Changing a nanobody against L-rhamnose mutarotase

An arginine on a helix, with a tyrosine and a phenylalanine close by, marks this site on bacterial L-rhamnose mutarotase. The surrounding helices and loops offer a mix of charged and nonpolar side chains.

Target sequence: MKRYCQTLELYNDSELIRAYVAEHQHVWPEIKAGIREVGILDMQIYIHEHTLFMIVDTVDEFDWIKDNERLAKLPRQAEWEAYMSRFQRSLPGQASHEKWKMMERIFKL

Starting nanobody (VHH): QLQLVESGGGLVQAGGSMRLSCAASRNIRIFLYGWHRQAPGKQRELVAKIAGDDAVYADSVKGRFTISRDNTKNTVYLQMNSLKVEDTAVYYCAAWDLYSPSPYWGQGTQVTVSS

In silico complex, binder last:
């Protein structure tokens, strides 16, 4: 099992933050199915103020770049990504893998 | 239906400044505004976005352009300073309401920066 930890900033606007959180209570079935298909075993998103923290657990053979590129081509993934972009403080049209920033683990018990 | 009307475009000398405006036709239900541009032969690109007072800029304009909004006038602005010939484009205003799948677009305003 591999674990990836990432961060992303939302716009600091209470209505946008609330809408983002609400949308994640009812994530589209196609999105969840695609995530499972590419070998993601679990995904959790946490929020503090307007900062997101995402934990992704994957199969051992998972390749972050290759498998996320495959995920992006699955049903409704591009539509979901376009919808999510209104909440996120990254500019669409930049390299897509710069949207979520990979975090380095600095301690493990 | 929300309509967006851009104004303020035109011809400007390199190194100069220009301010674009985009007025929304209705009461504020828009939580995010953006300015996009399309240069000849290129794809439309995002220049800046603003939600409340929180703004984000493309690297190519950072430090030169400022997006701002006035909710009392339902208007978003793009202040463009230190203009370069490569800033020449049609500039489009965009607005997103909270849940609509597509943004609302303006008709665009031409900005031409002469050397």
């Amino acid at each position: 099992m591999k674990r990836y930890c990432q961060t992303l900033e939302l716009y600091n606007d209470s209505e946008l933050i609330r809408a983002y959180v609400a949308e994640h209570q009812h994530v589209w079935p196609e999105i969840k199915a695609g995530i499972r298909e590419v070998g993601i075993l679990d995904m959790q998103i946490y929020i503090h103020e307007h900062t997101l923290f995402m934990i992704v657990d994957t199969v051992d053979e998972f390749d972050w770049i290759k498998d996320n590129e495959r995920l992006a081509k699955l049903p409704r993934q591009a539509e979901w990504e376009a919808y999510m972009s209104r909440f996120q403080r990254s500019l669409p049209g930049q390299a897509s893998h710069e949207k979520w920033k990979m975090m380095e683990r600095i301690f493990k018990l | 239906q929300l309509q967006l009307v851009e104004s303020g475009g035109g011809l400007v000398q390199a190194g100069g400044s220009m301010r674009l405006s985009c007025a929304a036709s209705r009461n504020i239900r828009i939580f995010l505004y953006g300015w996009h541009r399309q240069a000849p032969g290129k794809q439309r690109e995002l220049v800046a976005k603003i939600a409340g007072d929180d703004a984000v800029y493309a690297d190519s304009v950072k430090g030169r352009f400022t997006i701002s909004r006035d909710n009392t006038k339902n208007t978003v602005y793009l202040q463009m300073n230190s203009l370069k010939v490569e800033d020449t484009a049609v500039y489009y205003c965009a607005a997103w309401d909270l849940y609509s799948p597509s943004p609302y677009w303006g008709q665009g305003t031409q900005v031409t920066v002469s050397s």

Every structure and binding outcome here comes from computation, not experiment. Residues are numbered sequentially along each chain, not by an antibody scheme, and CDR1, CDR2 and CDR3 are the nanobody's variable loops. All changes are in the nanobody. Each variant is made from, and compared with, the best design so far, called the reference. The starting design has no reliable placement on the target, so its contacts are unknown.

Variant 1 is L98P+S100T in CDR3, where neither original residue has a known partner. Predicted binding is about the same. Restricting the backbone with proline and adding a methyl group at position 100 leave the placement unresolved, and the starting design remains the reference.

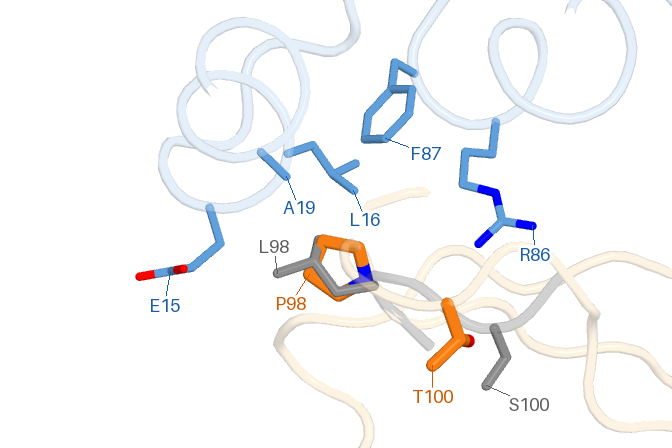
L98P+S100T, with old side chains in gray, new ones in orange, and target E15, L16, A19, R86 and F87 in blue. In every panel, a dashed line is a polar contact in that particular model; a bond that most other predictions lack is treated as absent in the text.

Variant 2, S102D, puts a negative charge on a CDR3 position whose contacts are unknown. It makes no real difference to predicted binding. The aspartate cannot be assigned a partner either, and the change is not kept.

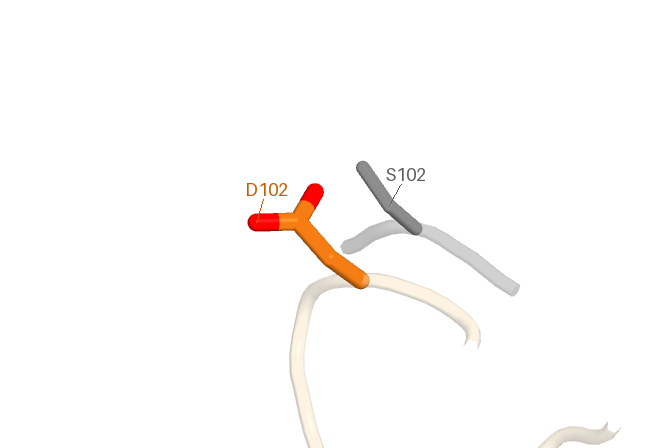
S102D, with no target residue near enough to draw.

Variant 3, V56Y+D97T, enlarges a CDR2 valine and neutralizes a CDR3 aspartate, both without defined contacts. It is expected to be a weaker binder and is dropped. The placement is still uncertain, and either change could be responsible.

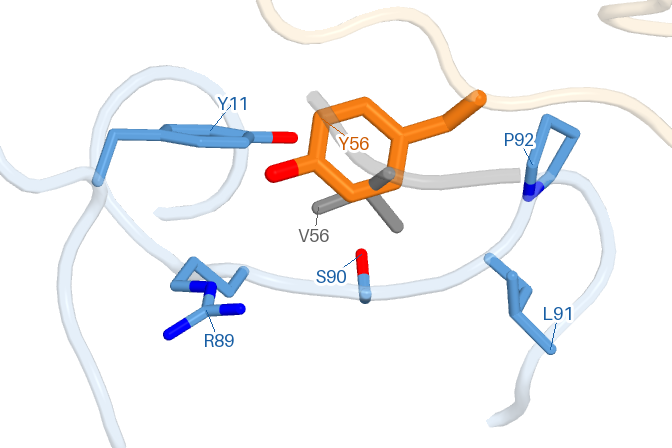
V56Y with target Y11, R89, S90, L91 and P92.

Variant 4, V56P+Y57W, replaces neighboring CDR2 residues whose partners are unknown. Predicted binding is weaker, so the reference stands. Proline may distort the backbone, or tryptophan may be too bulky, but there is no dependable complex to check either idea against.

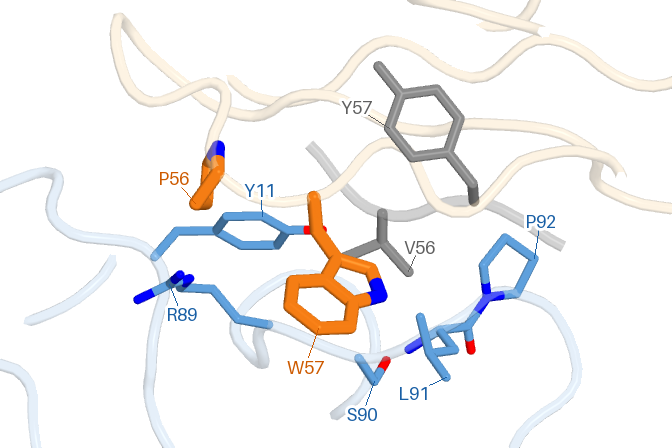
V56P+Y57W with target Y11 and R89 through P92, the old binder laid onto the new pose.

Variant 5, L98R, exchanges the CDR3 leucine, still without known contacts, for a long cationic side chain. The result is weaker predicted binding, and leucine stays. No contacts explain this, though it suggests that arginine's charge or length suits the position poorly.

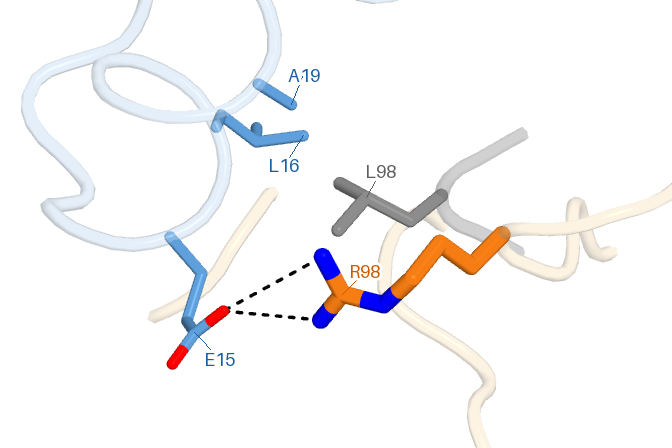
L98R with target E15, L16 and A19.

Variant 6 is A51R, at a small CDR2 residue with no established partner. This too is expected to be a weaker binder and is set aside. The complex remains unresolved, so lack of room for arginine is only a possibility.

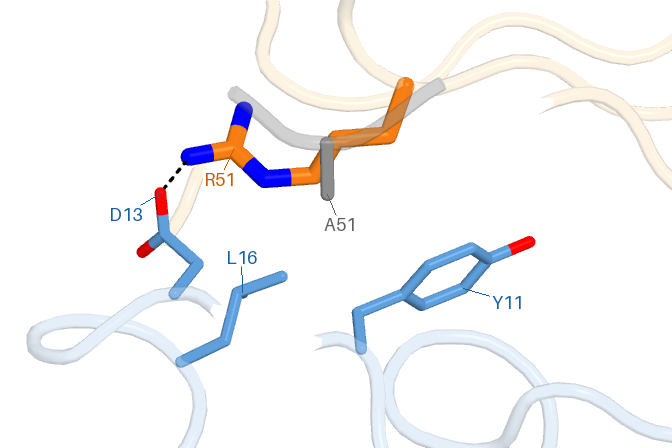
A51R with target Y11, D13 and L16.

Variant 7, I30G+P103D, replaces a CDR1 isoleucine and a CDR3 proline, neither with defined contacts. Predicted binding is stronger, and the nanobody now takes a credible position on the target. Its G30 only grazes target E15, while its D103 makes no consistent contact. Both changes allow more backbone freedom, which may let the loops settle against the site, but their effects cannot be separated. This becomes the reference.

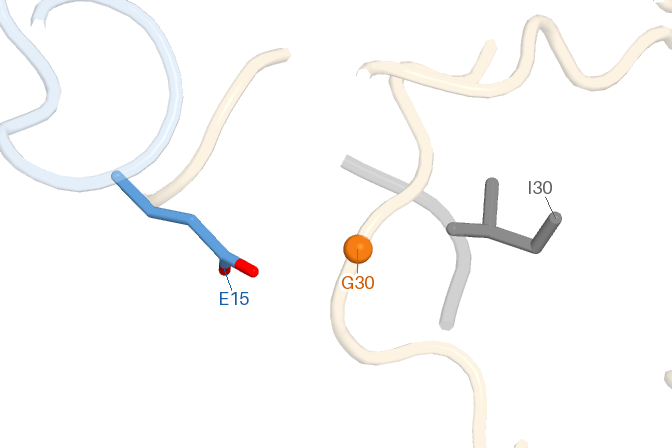
I30G with target E15, the old binder laid onto the new pose.

Variant 8 is D54G+Y99D. In CDR2, D54 lies against target Y11 and R89, forms a salt bridge with R89 and hydrogen bonds to the backbone of N12. In CDR3, Y99 rests on target E15 and A19 and hydrogen bonds to E15. Predicted binding is far weaker, the placement becomes unreliable, and the pair is discarded. Both changes are plausible causes: glycine cannot make the salt bridge, and aspartate at 99 would bring a negative charge toward the target glutamate.

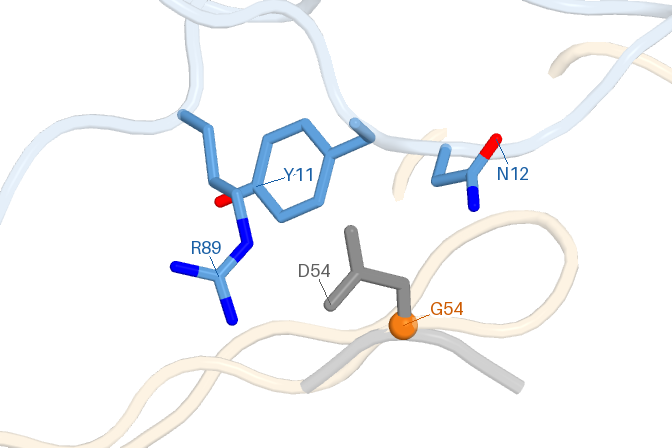
D54G with target Y11, N12 and R89, the variant laid onto the earlier design's pose.

Variant 9 is R29Y+D97T. R29 in CDR1 just brushes target E15, and D97 in CDR3 hydrogen bonds through its backbone to target R86. A much weaker binder is expected, with no trustworthy contacts, and the reference holds. D97T has now appeared in two unfavorable pairs, hinting that a branched threonine disturbs the loop, although it is not tested alone.

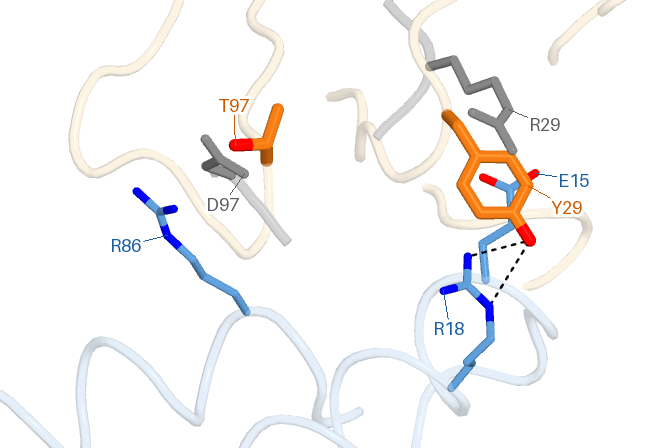
R29Y+D97T with target E15, R18 and R86.

Variant 10, W96F, shrinks the CDR3 aromatic residue that lies against target R86. Predicted binding is weaker, and the complex is no longer well defined. Tryptophan's broad, electron-rich ring system generally pairs well with arginine, and phenylalanine probably offers less of that support. The nanobody keeps W96.

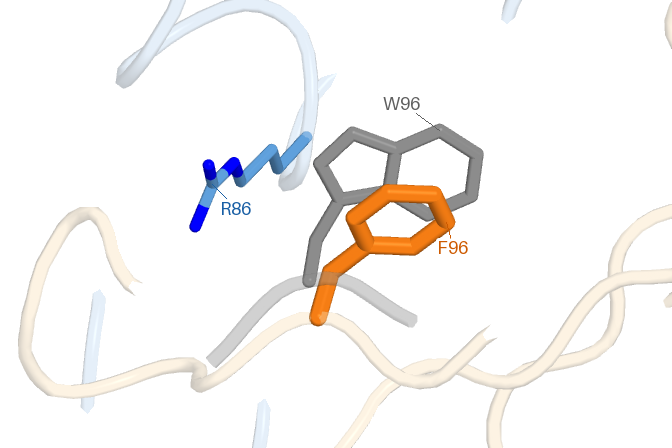
W96F with target R86.

Variant 11 is A58L+L98N. A58 in CDR2 touches target P92, while L98 in CDR3 sits against target E15, L16 and F87. Predicted binding comes out far weaker, with no reliable placement, and neither change is kept. Leucine may crowd the target proline, or polar asparagine may fit poorly beside the target's nonpolar L16 and F87.

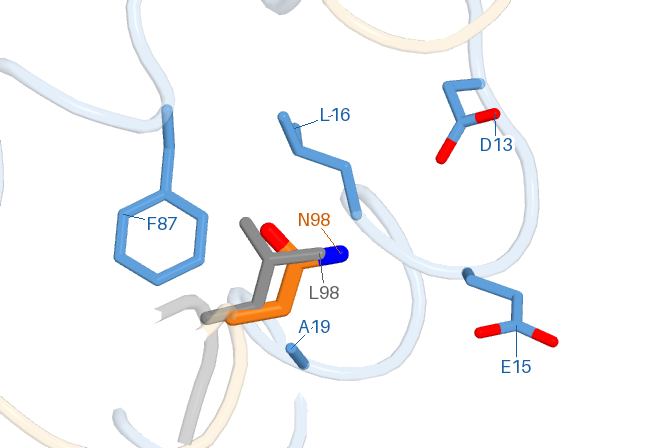
L98N with target D13, E15, L16, A19 and F87.

Variant 12, R29H+K49F, alters the CDR1 arginine that skims target E15 and the CDR2 lysine that leans on target Y11. It is expected to be a far weaker binder and is dropped. Its contacts cannot be resolved. A rigid ring may not fit where the flexible lysine lies, though the loss of positive charge at either position could also matter.

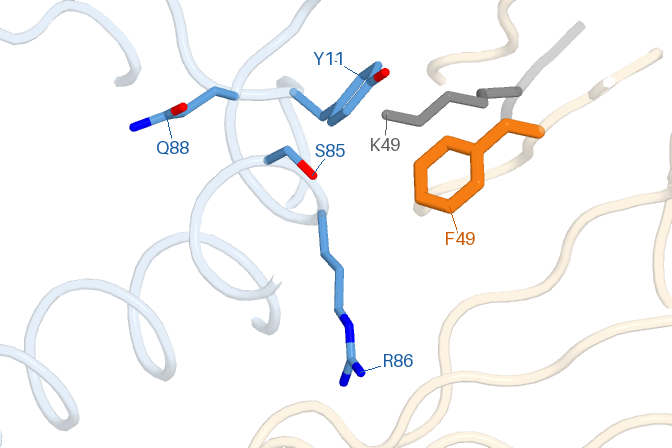
K49F with target Y11, S85, R86 and Q88.

Variant 13 is Y99F+P101Y, both in CDR3. Y99 hydrogen bonds to target E15 and touches E15 and A19, while P101 rests on target Y83 and makes a backbone hydrogen bond to target R86. Predicted binding is much weaker, the placement is uncertain, and the reference stays. Phenylalanine lacks the hydroxyl that presumably bonds to the glutamate, and replacing proline may reshape the loop. Either could account for the loss.

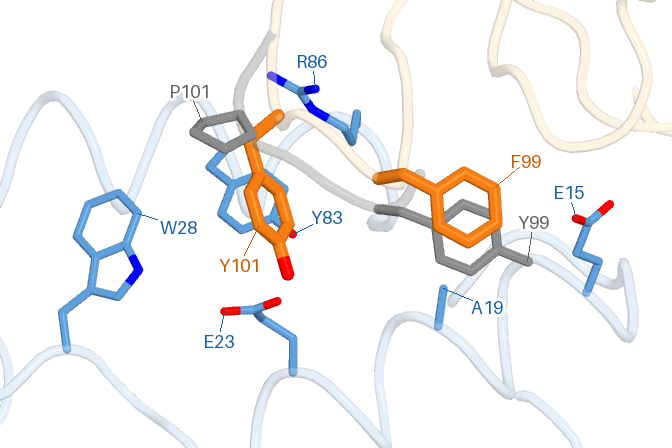
Y99F+P101Y with target E15, A19, Y83 and R86 among others, the variant laid onto the earlier design's pose.

Variant 14, L32Q+Y99F, changes the CDR1 leucine that contacts target Y11, along with the tyrosine that bonds to target E15. Again a far weaker binder is expected, with no dependable contacts, and it is not carried forward. The recurrence of Y99F points toward the hydroxyl, but does not isolate it, since glutamine also makes a nonpolar contact surface polar.

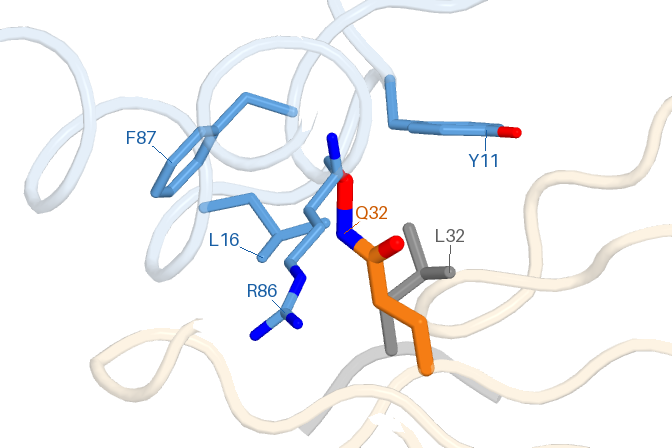
L32Q with target Y11, L16, R86 and F87.

Variant 15 is D97P+L98P in CDR3. D97 reaches target R86 through a backbone hydrogen bond, and L98 touches target E15, L16 and F87. Predicted binding is stronger, making this the new reference. P97 preserves the backbone bond, while P98 touches only target E15. Elsewhere, nanobody L32 gains contact with target R86, and nanobody K49 gains hydrogen bonds to the side chain and backbone of target S90. Nanobody D54 and V56 lose their packing against target Y11, and V56 also parts from target R89. The adjacent prolines may hold CDR3 in a shape that fits the site. L98P made no evident difference alongside S100T in an earlier background, but that does not establish D97P as the cause.

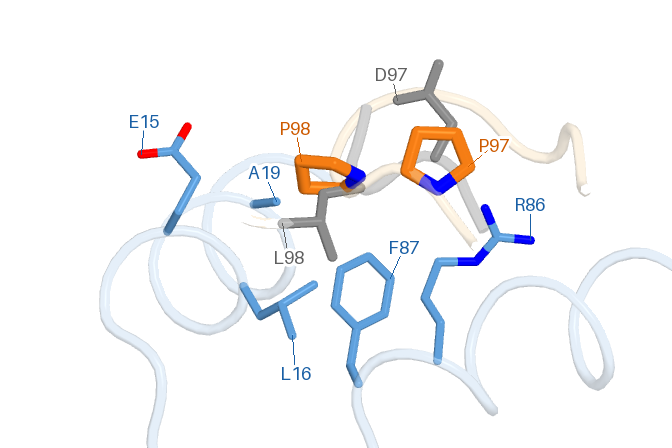
D97P+L98P with target E15, L16, A19, R86 and F87.

Variant 16, Y33M, replaces a CDR1 tyrosine that has no persistent contact with the target. It is expected to be a stronger binder and becomes the reference. Methionine has no persistent contact either, so the contacts do not explain the gain. Altered packing within the nanobody is one possibility.

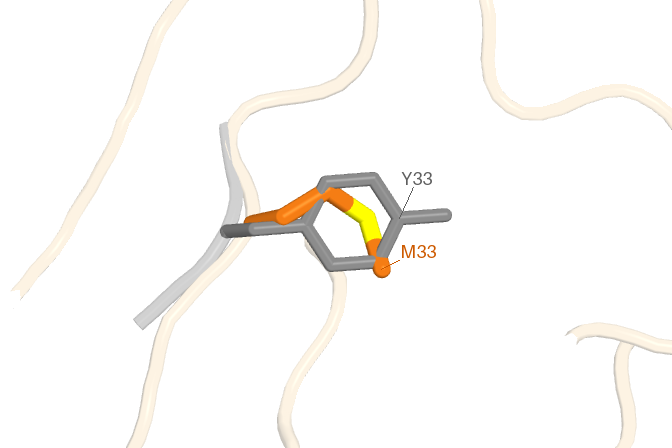
Y33M, with no target residue near enough to draw.

The best design overall is variant 16, which carries I30G+Y33M+D97P+L98P+P103D. Its predicted binding is far stronger than that of the starting design, and its interface is modelled with moderate confidence.

Final sequence: QLQLVESGGGLVQAGGSMRLSCAASRNIRGFLMGWHRQAPGKQRELVAKIAGDDAVYADSVKGRFTISRDNTKNTVYLQMNSLKVEDTAVYYCAAWPPYSPSDYWGQGTQVTVSS

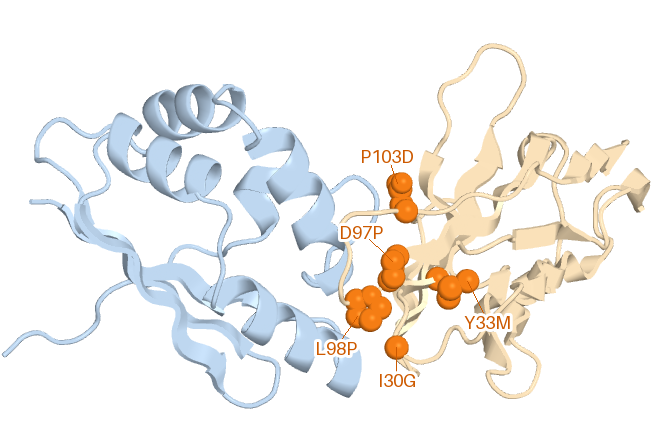
The final complex, with the target in pale blue, the nanobody in pale orange and side chains that differ from the start as orange spheres.

The predictions favor a binder that meets target R86 with both side chains and backbone. Nanobody L32 and W96 lie against this arginine, while the backbone of P97, S100, P101 and S102 hydrogen bonds to it. Tryptophan is preferred to phenylalanine at 96, and prolines at 97 and 98 are favored as a pair. In the same loop, P101 rests on target Y83, and Y99 offers a ring to target E15 and A19 and probably a hydroxyl to E15.

In CDR2, the modelled interface uses an acid at 54 for target R89 and the N12 backbone, and a lysine at 49 for hydrogen bonds to target Y11 and S90. Compact nonpolar residues complete the surface: A51 on target Y11, V56 on target L91 and, in the final model, R89, and A58 on target P92, which the nanobody's framework L46 also touches. Glycine at 30 with aspartate at 103, and methionine at 33, are favored despite little or no direct contact.

The predictions argue against arginine at nanobody positions 51 or 98 and against phenylalanine at 96. With less certainty, because these changes come in pairs, they also discourage removing the charge at 49 or 54, the hydroxyl at 99 or the proline at 101, placing polar amides at 32 or 98 or threonine at 97, and adding bulk at 56 or 58.